# Point mutations in a minibinder against a phage virion structural protein

The target was a virion structural protein from an unclassified Caudoviricetes phage, possibly a single domain of it: MLSFDNGVGTEFIALNRLPEYMRTDYESSKFSNAVRDGTIACEYGHPKLTGNAETDYKRATSINCNNGAALVIGIDPVHEKAKLIGFNVYIRPFGPFHDRIHAMIKKGIPMRLGVRGLKNADGILKEIITFDILSD

The starting design was a 63-residue minibinder: MEKLSKEEAKEFEEFFAKVAGFSIVVEGFMEQYTIEQAREFMKVFAGEEAADELEERLKKYRQ

The predicted pose of the binder on its target:
């Protein structure tokens, strides 16, 4: 669950929900660089699908800024007894849906990050696109 | 046409991953499809035989 403090949302994401490459040299990783570059926008809700396979694949594997609700502003490693167990992910409301995110915070509506990416046949996440902001 | 249940979507995701060698990780993604749409998705990425097998597997949940 996202916890908001001073306009910044935080959620812990376990290693098994992140690409395999985040387990070692994460600071130089593609995803870490994209976060530092300010290009990882979180979208509001699940991607809407059309029913066309190729269109839907492209939709699911890209960020649609017209659906943007927050920006990932940081990721910090979390260790337990010197073992990396995951990352704290920090977001700030941003983009077309930022007012809705602020309204949901004010009303105390719980929100969480859903990982969006690609996994291999063994269930190992190989790529991460972004996080979606979900309300159950 | 009914959308896939969570159980059917899990079957689709797991079978797709085994056959195509990858799968999309998005909550609620596979649940947005009907059986026919799931079959078409499978066909595009994994071929007609895999699509037929997927459709057969999913229809068993509907009996």
């Amino acid at each position: 669950m996202l916890s908001f403090d001073n306009g910044v949302g935080t959620e812990f994401i376990a290693l098994n929900r992140l690409p395999e490459y985040m387990r070692t040299d994460y600071e130089s990783s593609k995803f870490s660089n994209a976060v530092r570059d300010g290009t990882i926008a979180c979208e509001y809700g699940h991607p809407k699908l059309t029913g066309n396979a190729e269109t839907d694949y492209k939709r699911a594997t890209s960020i649609n800024c017209n659906n943007g609700a927050a920006l990932v502003i940081g990721i910090d490693p979390v260790h337990e007894k010197a073992k990396l167990i995951g990352f704290n992910v920090y977001i700030r409301p941003f983009g077309p849906f930022h007012d809705r995110i602020h309204a949901m915070i004010k009303k105390g509506i719980p929100m969480r990050l859903g990982v969006r990416g690609l996994k291999n046949a063994d269930g190992i996440l190989k790529e991460i696109i972004t996080f979606d902001i979900l309300s159950d | 046409m009914e959308k896939l249940s969570k159980e059917e979507a899990k079957e689709f995701e797991e079978f797709f991953a085994k056959v195509a060698g990858f799968s999309i990780v998005v909550e609620g993604f596979m649940e947005q499809y009907t059986i026919e749409q799931a079959r078409e998705f499978m066909k595009v990425f994994a071929g007609e035989e895999a699509a037929d097998e997927l459709e057969e597997r999913l229809k068993k949940y509907r009996q």

The site combined an exposed target strand around Gly117–Lys119 with a loop and helix spanning His46–Ala60. Binder Gly21, Ser23 and Val25 formed backbone hydrogen bonds with target Ala121, Lys119 and Gly117, respectively. Nonpolar side chains from the binder's strand, the following loop and the second helix covered target Leu49, Ala53, Tyr57 and Ala60.

All structures and outcomes were computed rather than measured, and may not reflect real binding. Each variant was compared with the template, the best design up to that point.

## E56R

Binder Glu56, in the third helix, had no persistent contact with the target. When E56R was introduced, predicted binding stayed about the same, and the template was retained. Arg56 also made no lasting contact, which probably explains why the charge reversal mattered little.

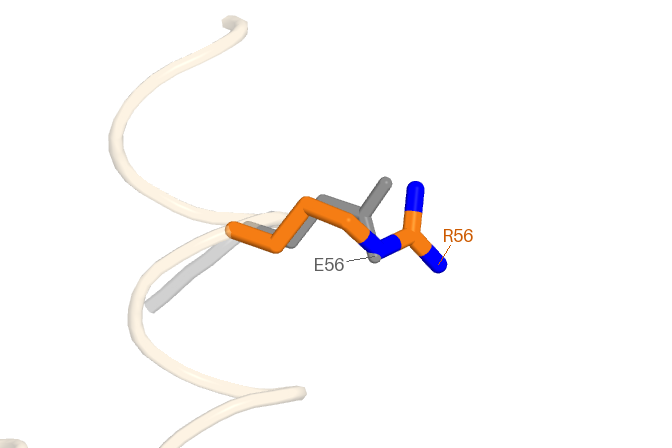
E56R, with the old side chain in gray and the new in orange; target residues, blue in the close-ups, are too distant to appear here. Throughout, dashed lines are the polar contacts of just the one model drawn; the description keeps to bonds found in a majority of the models.

## F41M

Binder Phe41, in the second helix, rested against target Ala53. Introducing F41M brought a decline in predicted binding, and it was dropped. Met41 still reached Ala53, but packing elsewhere on target Pro47, Leu118 and Leu134 was lost. The rigid ring may have braced the interface better than a flexible chain.

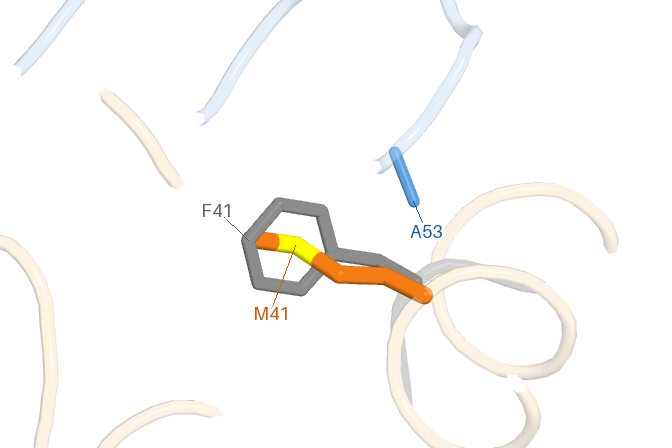
F41M beside target Ala53.

## V26W

Binder Val26, just past the strand, touched target Pro47 and Arg116. With V26W, the binder was predicted to bind worse, so valine stayed. Trp26 additionally reached target His46, Leu49 and Ala60, but neighboring binder Glu27 lost its backbone hydrogen bond to His46 and its contact with target Leu134. The bulky, rigid indole probably displaced the loop.

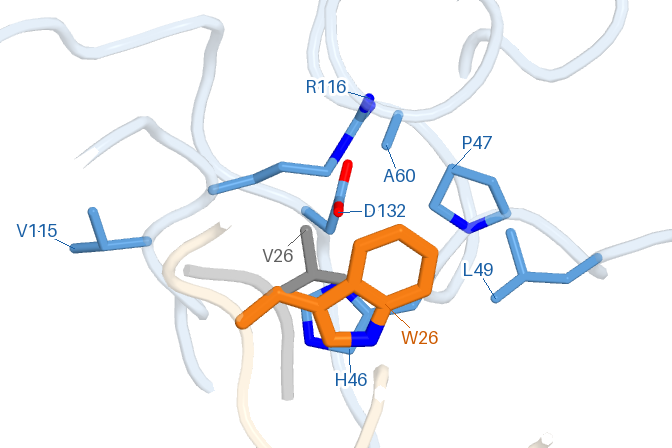
V26W among target His46, Pro47, Leu49, Ala60 and Arg116.

## I24Y

Binder Ile24, in the strand, lay against target Tyr57, Ala60 and Leu118. I24Y rendered the modelled binder far less potent and was discarded. The variant could not be placed reliably on the target. A space suited to a branched aliphatic side chain may have been unable to accept a longer ring with a polar tip.

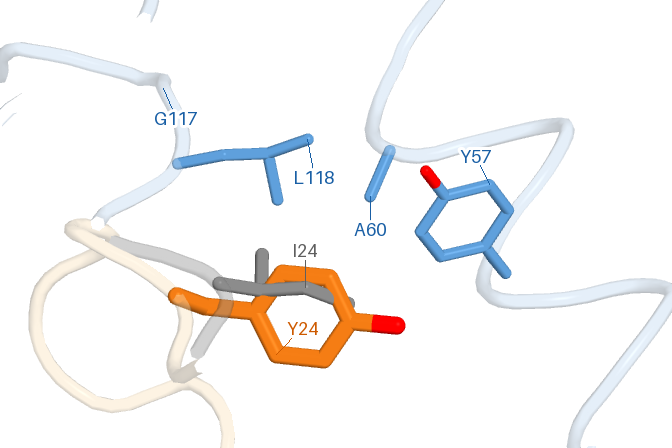
I24Y with target Tyr57, Ala60, Gly117 and Leu118.

## A17L

Binder Ala17, in the first helix, only grazed target Asn120 and Ala121. When A17L was introduced, predicted binding improved, and the variant became the template. Leu17 packed against target Lys119 and Ala121, although some packing elsewhere was lost. The longer side chain probably bridged a gap, using the hydrocarbon stem of the lysine as a nonpolar surface.

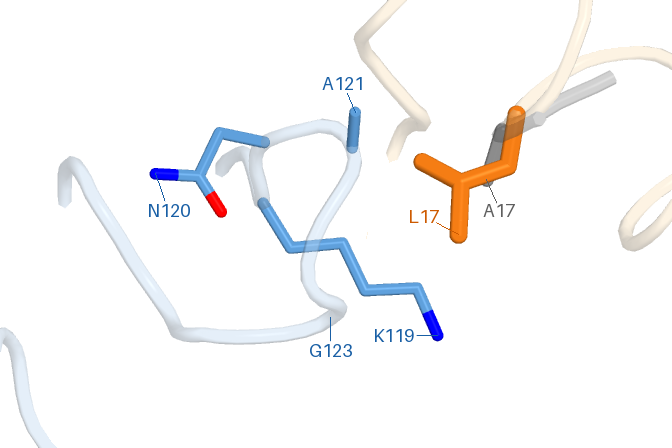
A17L near target Lys119, Asn120 and Ala121.

## F22I

Binder Phe22, in the strand, contacted target Tyr57 and Leu118. Introducing F22I produced a steep decline in computed binding, and phenylalanine was kept. Ile22 still met Leu118 but no longer reached Tyr57, and binder Ser23 lost its packing on target Lys119. Loss of the contact between the aromatic rings was the likely cause.

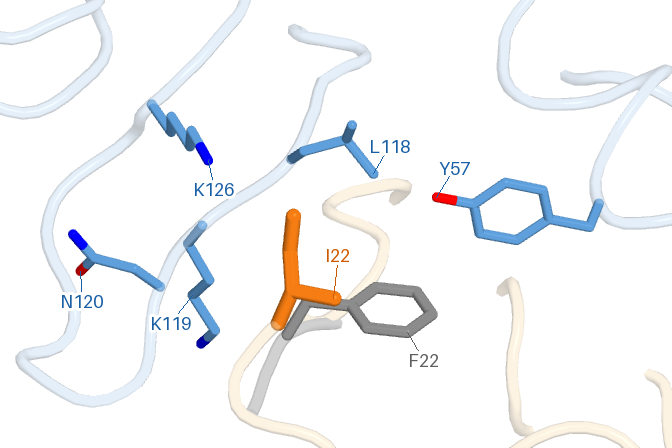
F22I with target Tyr57, Leu118 and Lys119.

## G21F

Binder Gly21, in the loop before the strand, shared a backbone hydrogen bond with target Ala121. With G21F, the binder was expected to bind worse, and the template stood. Phe21 kept the bond and added packing on Ala121, so the contacts did not explain the result. The loop may favor a backbone shape that glycine adopts more easily.

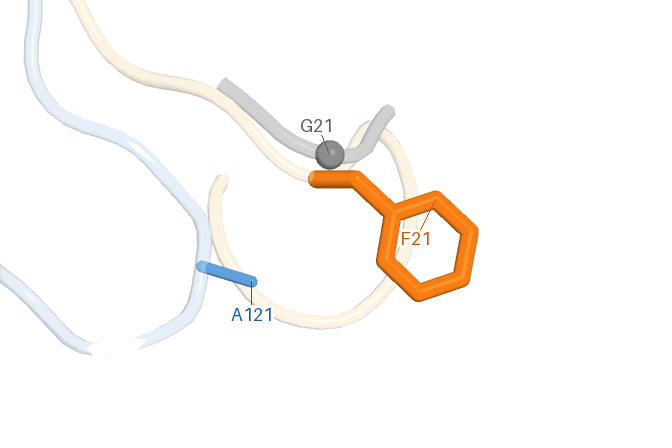
G21F beside target Ala121.

## F29Y

Binder Phe29, in the loop after the strand, leaned on target Leu49. F29Y left the binder far less potent in the prediction and was rejected. Tyr29 retained Leu49, touched target Ala60 and hydrogen-bonded to the backbone of target Asp56. One possible explanation is that removing water from the hydroxyl cost more than the new bond returned.

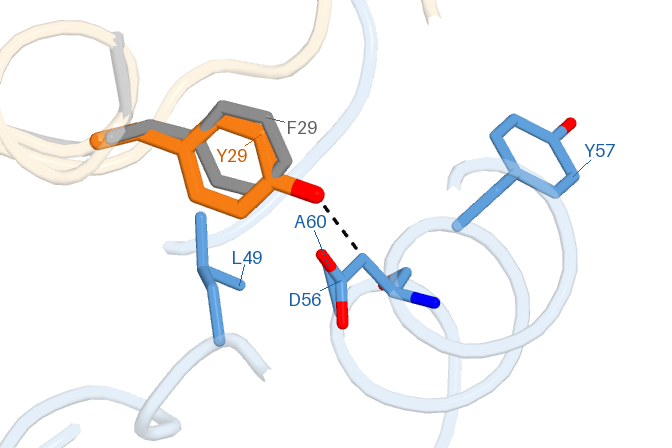
F29Y among target Leu49, Asp56, Tyr57 and Ala60.

## S23E

Binder Ser23, in the strand, paired with the backbone of target Lys119 and packed against that residue. When S23E was introduced, modelled binding hardly changed, and serine remained. The backbone bond survived, but Glu23 formed no salt bridge, and binder Glu13 and Leu17 lost their contacts with Lys119. Backbone pairing appeared to matter more here than the side chain.

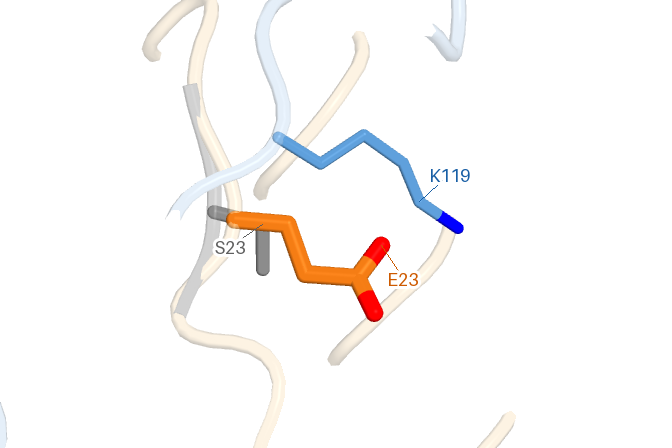
S23E beside target Lys119.

## F45T

Binder Phe45, in the second helix, sat against target Tyr57. Introducing F45T gave a large fall in predicted binding, and it was not adopted. No dependable bound arrangement emerged. The small, polar threonine probably left a void where the ring had covered Tyr57, and it is also less suited to a helix.

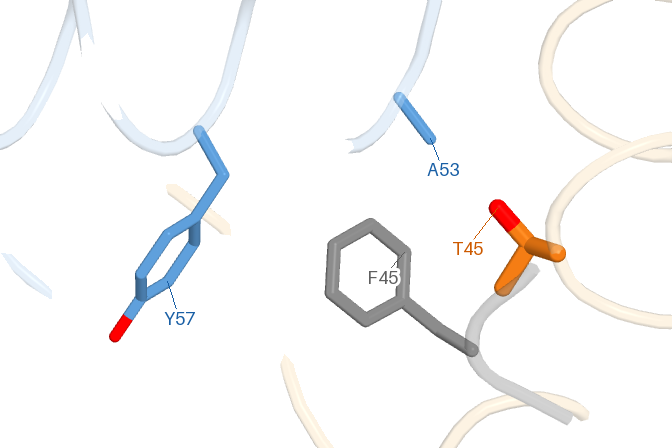
F45T with target Ala53 and Tyr57.

## E40N

Binder Glu40, in the second helix, made only marginal contact with target Ala53. With E40N, the binder was predicted to bind better, and the template became A17L/E40N. Asn40 was just as peripheral, so direct contacts did not account for the gain. Removing a negative charge may have eased repulsion from target Glu54 and Asp56.

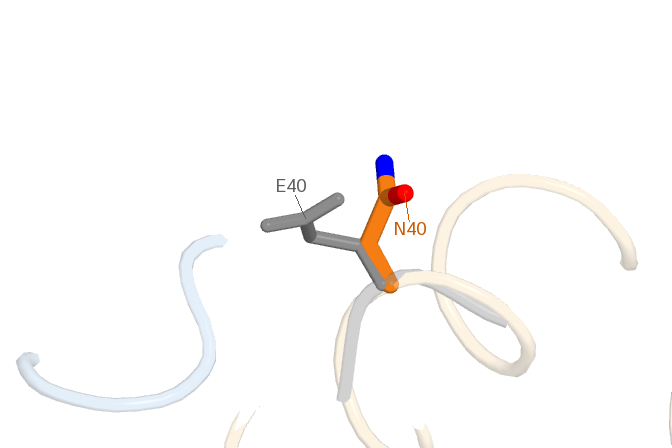
E40N, with no target residue near enough to be drawn.

## F45M

Binder Phe45 still contacted target Tyr57 in the new template. F45M rendered the binder far less potent by prediction and was set aside. Met45 also touched Tyr57, so simply reaching it was apparently insufficient. Together with F45T, this suggested a need for the broad, rigid aromatic ring.

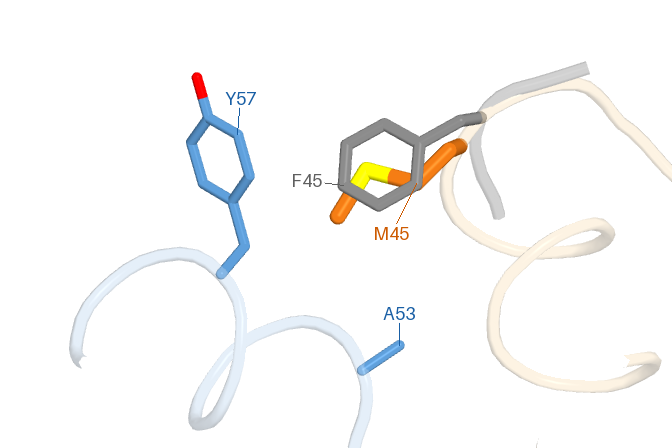
F45M with target Ala53 and Tyr57.

## F22A

Binder Phe22 met target Tyr57 from the strand. When F22A was introduced, computed binding weakened sharply, and the template was unchanged. Ala22 lost Tyr57 and merely brushed target Lys119, Asn120 and Ala121. As with isoleucine, the likely cost was the missing contact with the tyrosine.

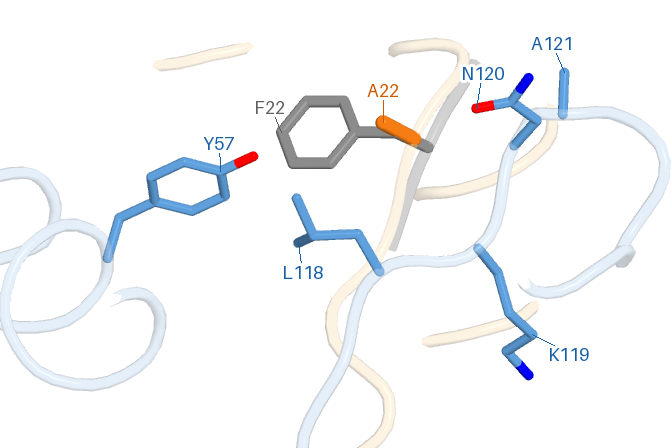
F22A near target Tyr57, Lys119, Asn120 and Ala121.

## E27R

Binder loop residue Glu27 formed a salt bridge with target Arg112 and a backbone hydrogen bond to target His46. Introducing E27R gave no clear shift in predicted binding, so glutamate stayed. Arg27 lost both interactions and lay near the like-charged Arg112, but it packed on target Leu134 and formed a salt bridge with target Asp136. The gains and losses probably offset each other.

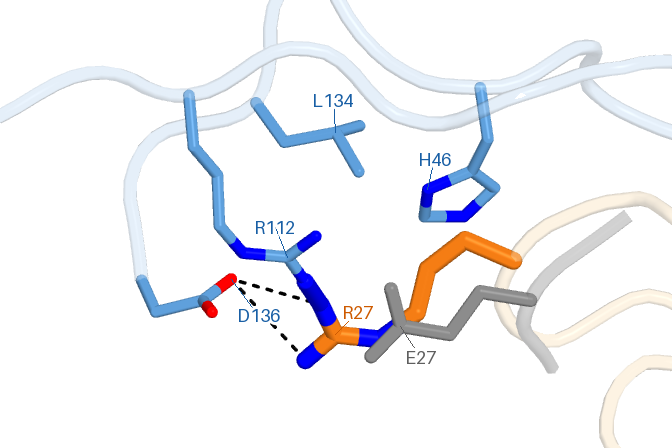
E27R among target His46, Arg112, Leu134 and Asp136.

## L17V

Binder Leu17 reached from the first helix to target Lys119 and Ala121. With L17V, the binder was expected to bind about equally well, and leucine was retained. Val17 kept only the Ala121 contact. Given the earlier gain over alanine, firm packing on Ala121 may have been the main contribution of this position.

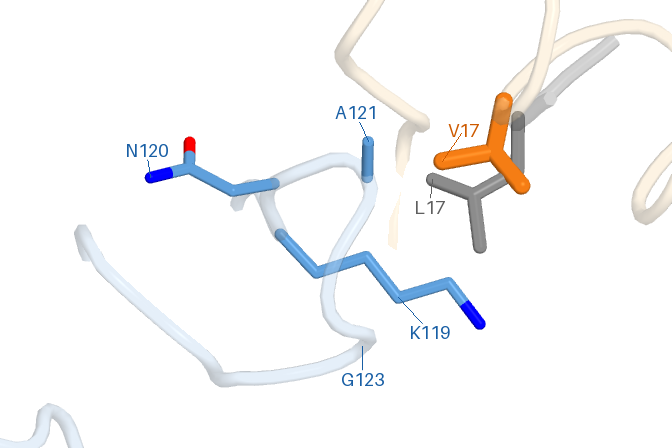
L17V near target Lys119, Asn120 and Ala121.

## E27A

Binder Glu27 remained paired with target Arg112 and His46. E27A made the modelled binder less potent and was not carried forward. Ala27 preserved the backbone hydrogen bond but could form no salt bridge. Alongside E27R, this suggested that the position benefited from an ion pair, with either target Arg112 or Asp136.

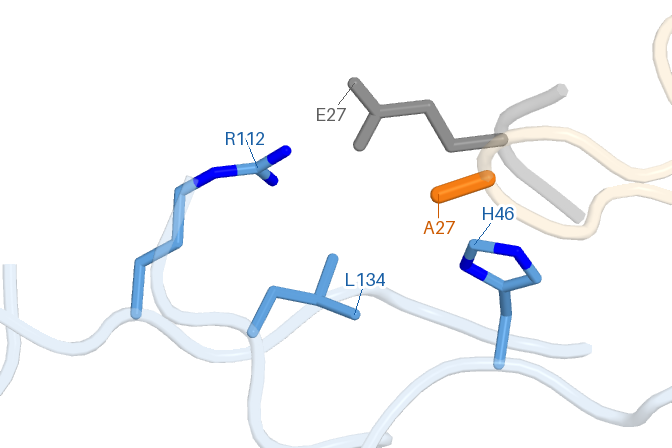
E27A with target His46, Arg112 and Leu134.

## V26M

In this template, binder Val26 touched target His46 and Arg116. When V26M was introduced, predicted binding improved, and the mutation joined the template. Met26 kept those contacts and extended to target Pro47 and Leu49, while binder Phe29 gained contact with target Ala60. Unlike tryptophan, flexible methionine could probably fill the space without straining the loop.

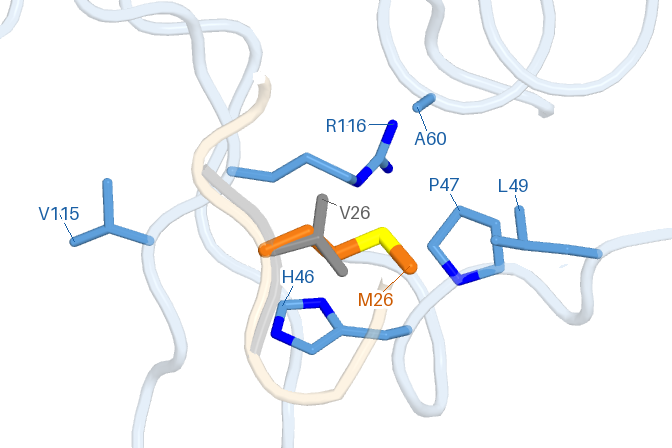
V26M among target His46, Pro47, Leu49 and Arg116.

## Q37R

Binder Gln37, in the second helix, lay against target Gly51. Introducing Q37R led to a large decline in computed binding, and glutamine was kept. The variant's placement was too uncertain to assign contacts. Arginine may have been too long for this close approach to the target loop, or its charge may have been unfavorable there.

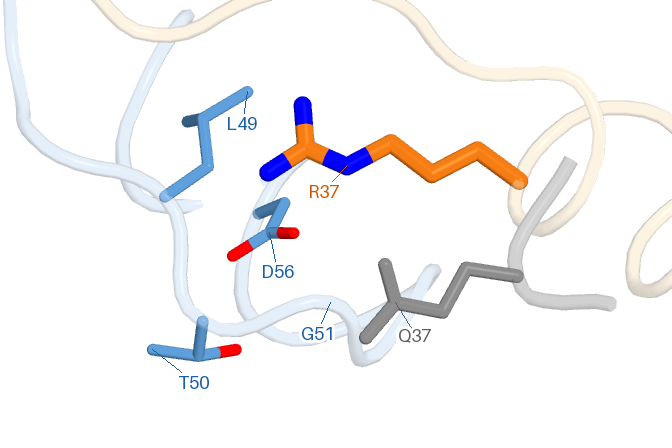
Q37R, laid onto the template's pose, near target Leu49, Thr50, Gly51 and Asp56.

## V44I

Binder Val44, in the second helix, contacted target Ala53 and Glu54. With V44I, the binder was predicted to bind about equally well, and valine remained. Ile44 kept Ala53 but lost Glu54. The extra carbon apparently found no useful surface to cover.

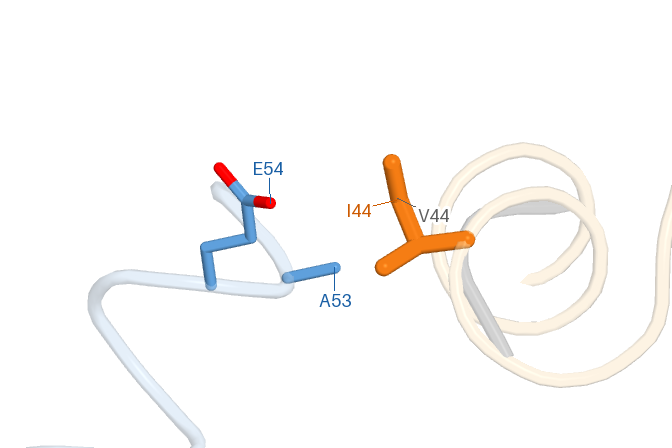
V44I beside target Ala53 and Glu54.

## A17L/V26M/E40N

The best design carried A17L/V26M/E40N and was predicted, with a confidently modelled interface, to bind far better than the starting design: MEKLSKEEAKEFEEFFLKVAGFSIVMEGFMEQYTIEQARNFMKVFAGEEAADELEERLKKYRQ

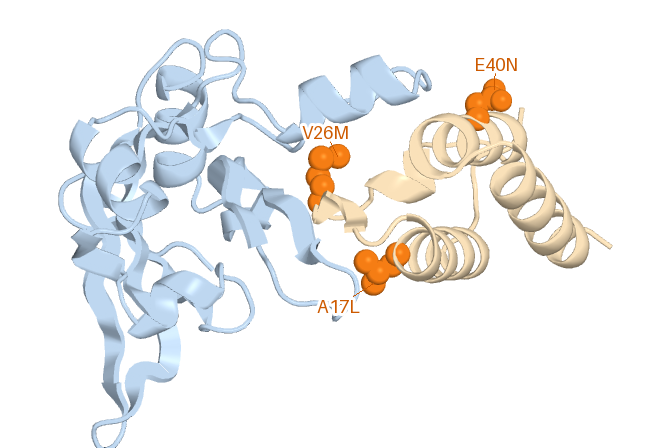
The final complex, with the target in pale blue, the binder in pale orange and the mutated side chains as orange spheres.

## What the predictions favored

The favored binder paired its backbone at positions 21, 23 and 25 with target Gly117–Ala121 and surrounded target Tyr57 with Phe22, Ile24 and Phe45. Binder Phe29 covered the adjacent target Leu49 and Ala60. Every replacement tried at these four hydrophobic positions greatly weakened predicted binding, even when the new residue was also nonpolar, suggesting that shape was critical.

Around this core, the predictions favored leucine or valine at binder position 17, flexible methionine at 26, a side chain able to form a salt bridge at 27, and neutral asparagine over glutamate at 40. Positions 23, 44 and 56 tolerated the one change tried at each.

The predictions argued against bulky rings at binder positions 21, 24 and 26, a hydroxyl on the ring at 29, arginine at 37, and removal of the rings at 22, 41 and 45. Added contacts alone were a poor guide, since V26W, G21F and F29Y all made new ones and were all predicted to bind worse.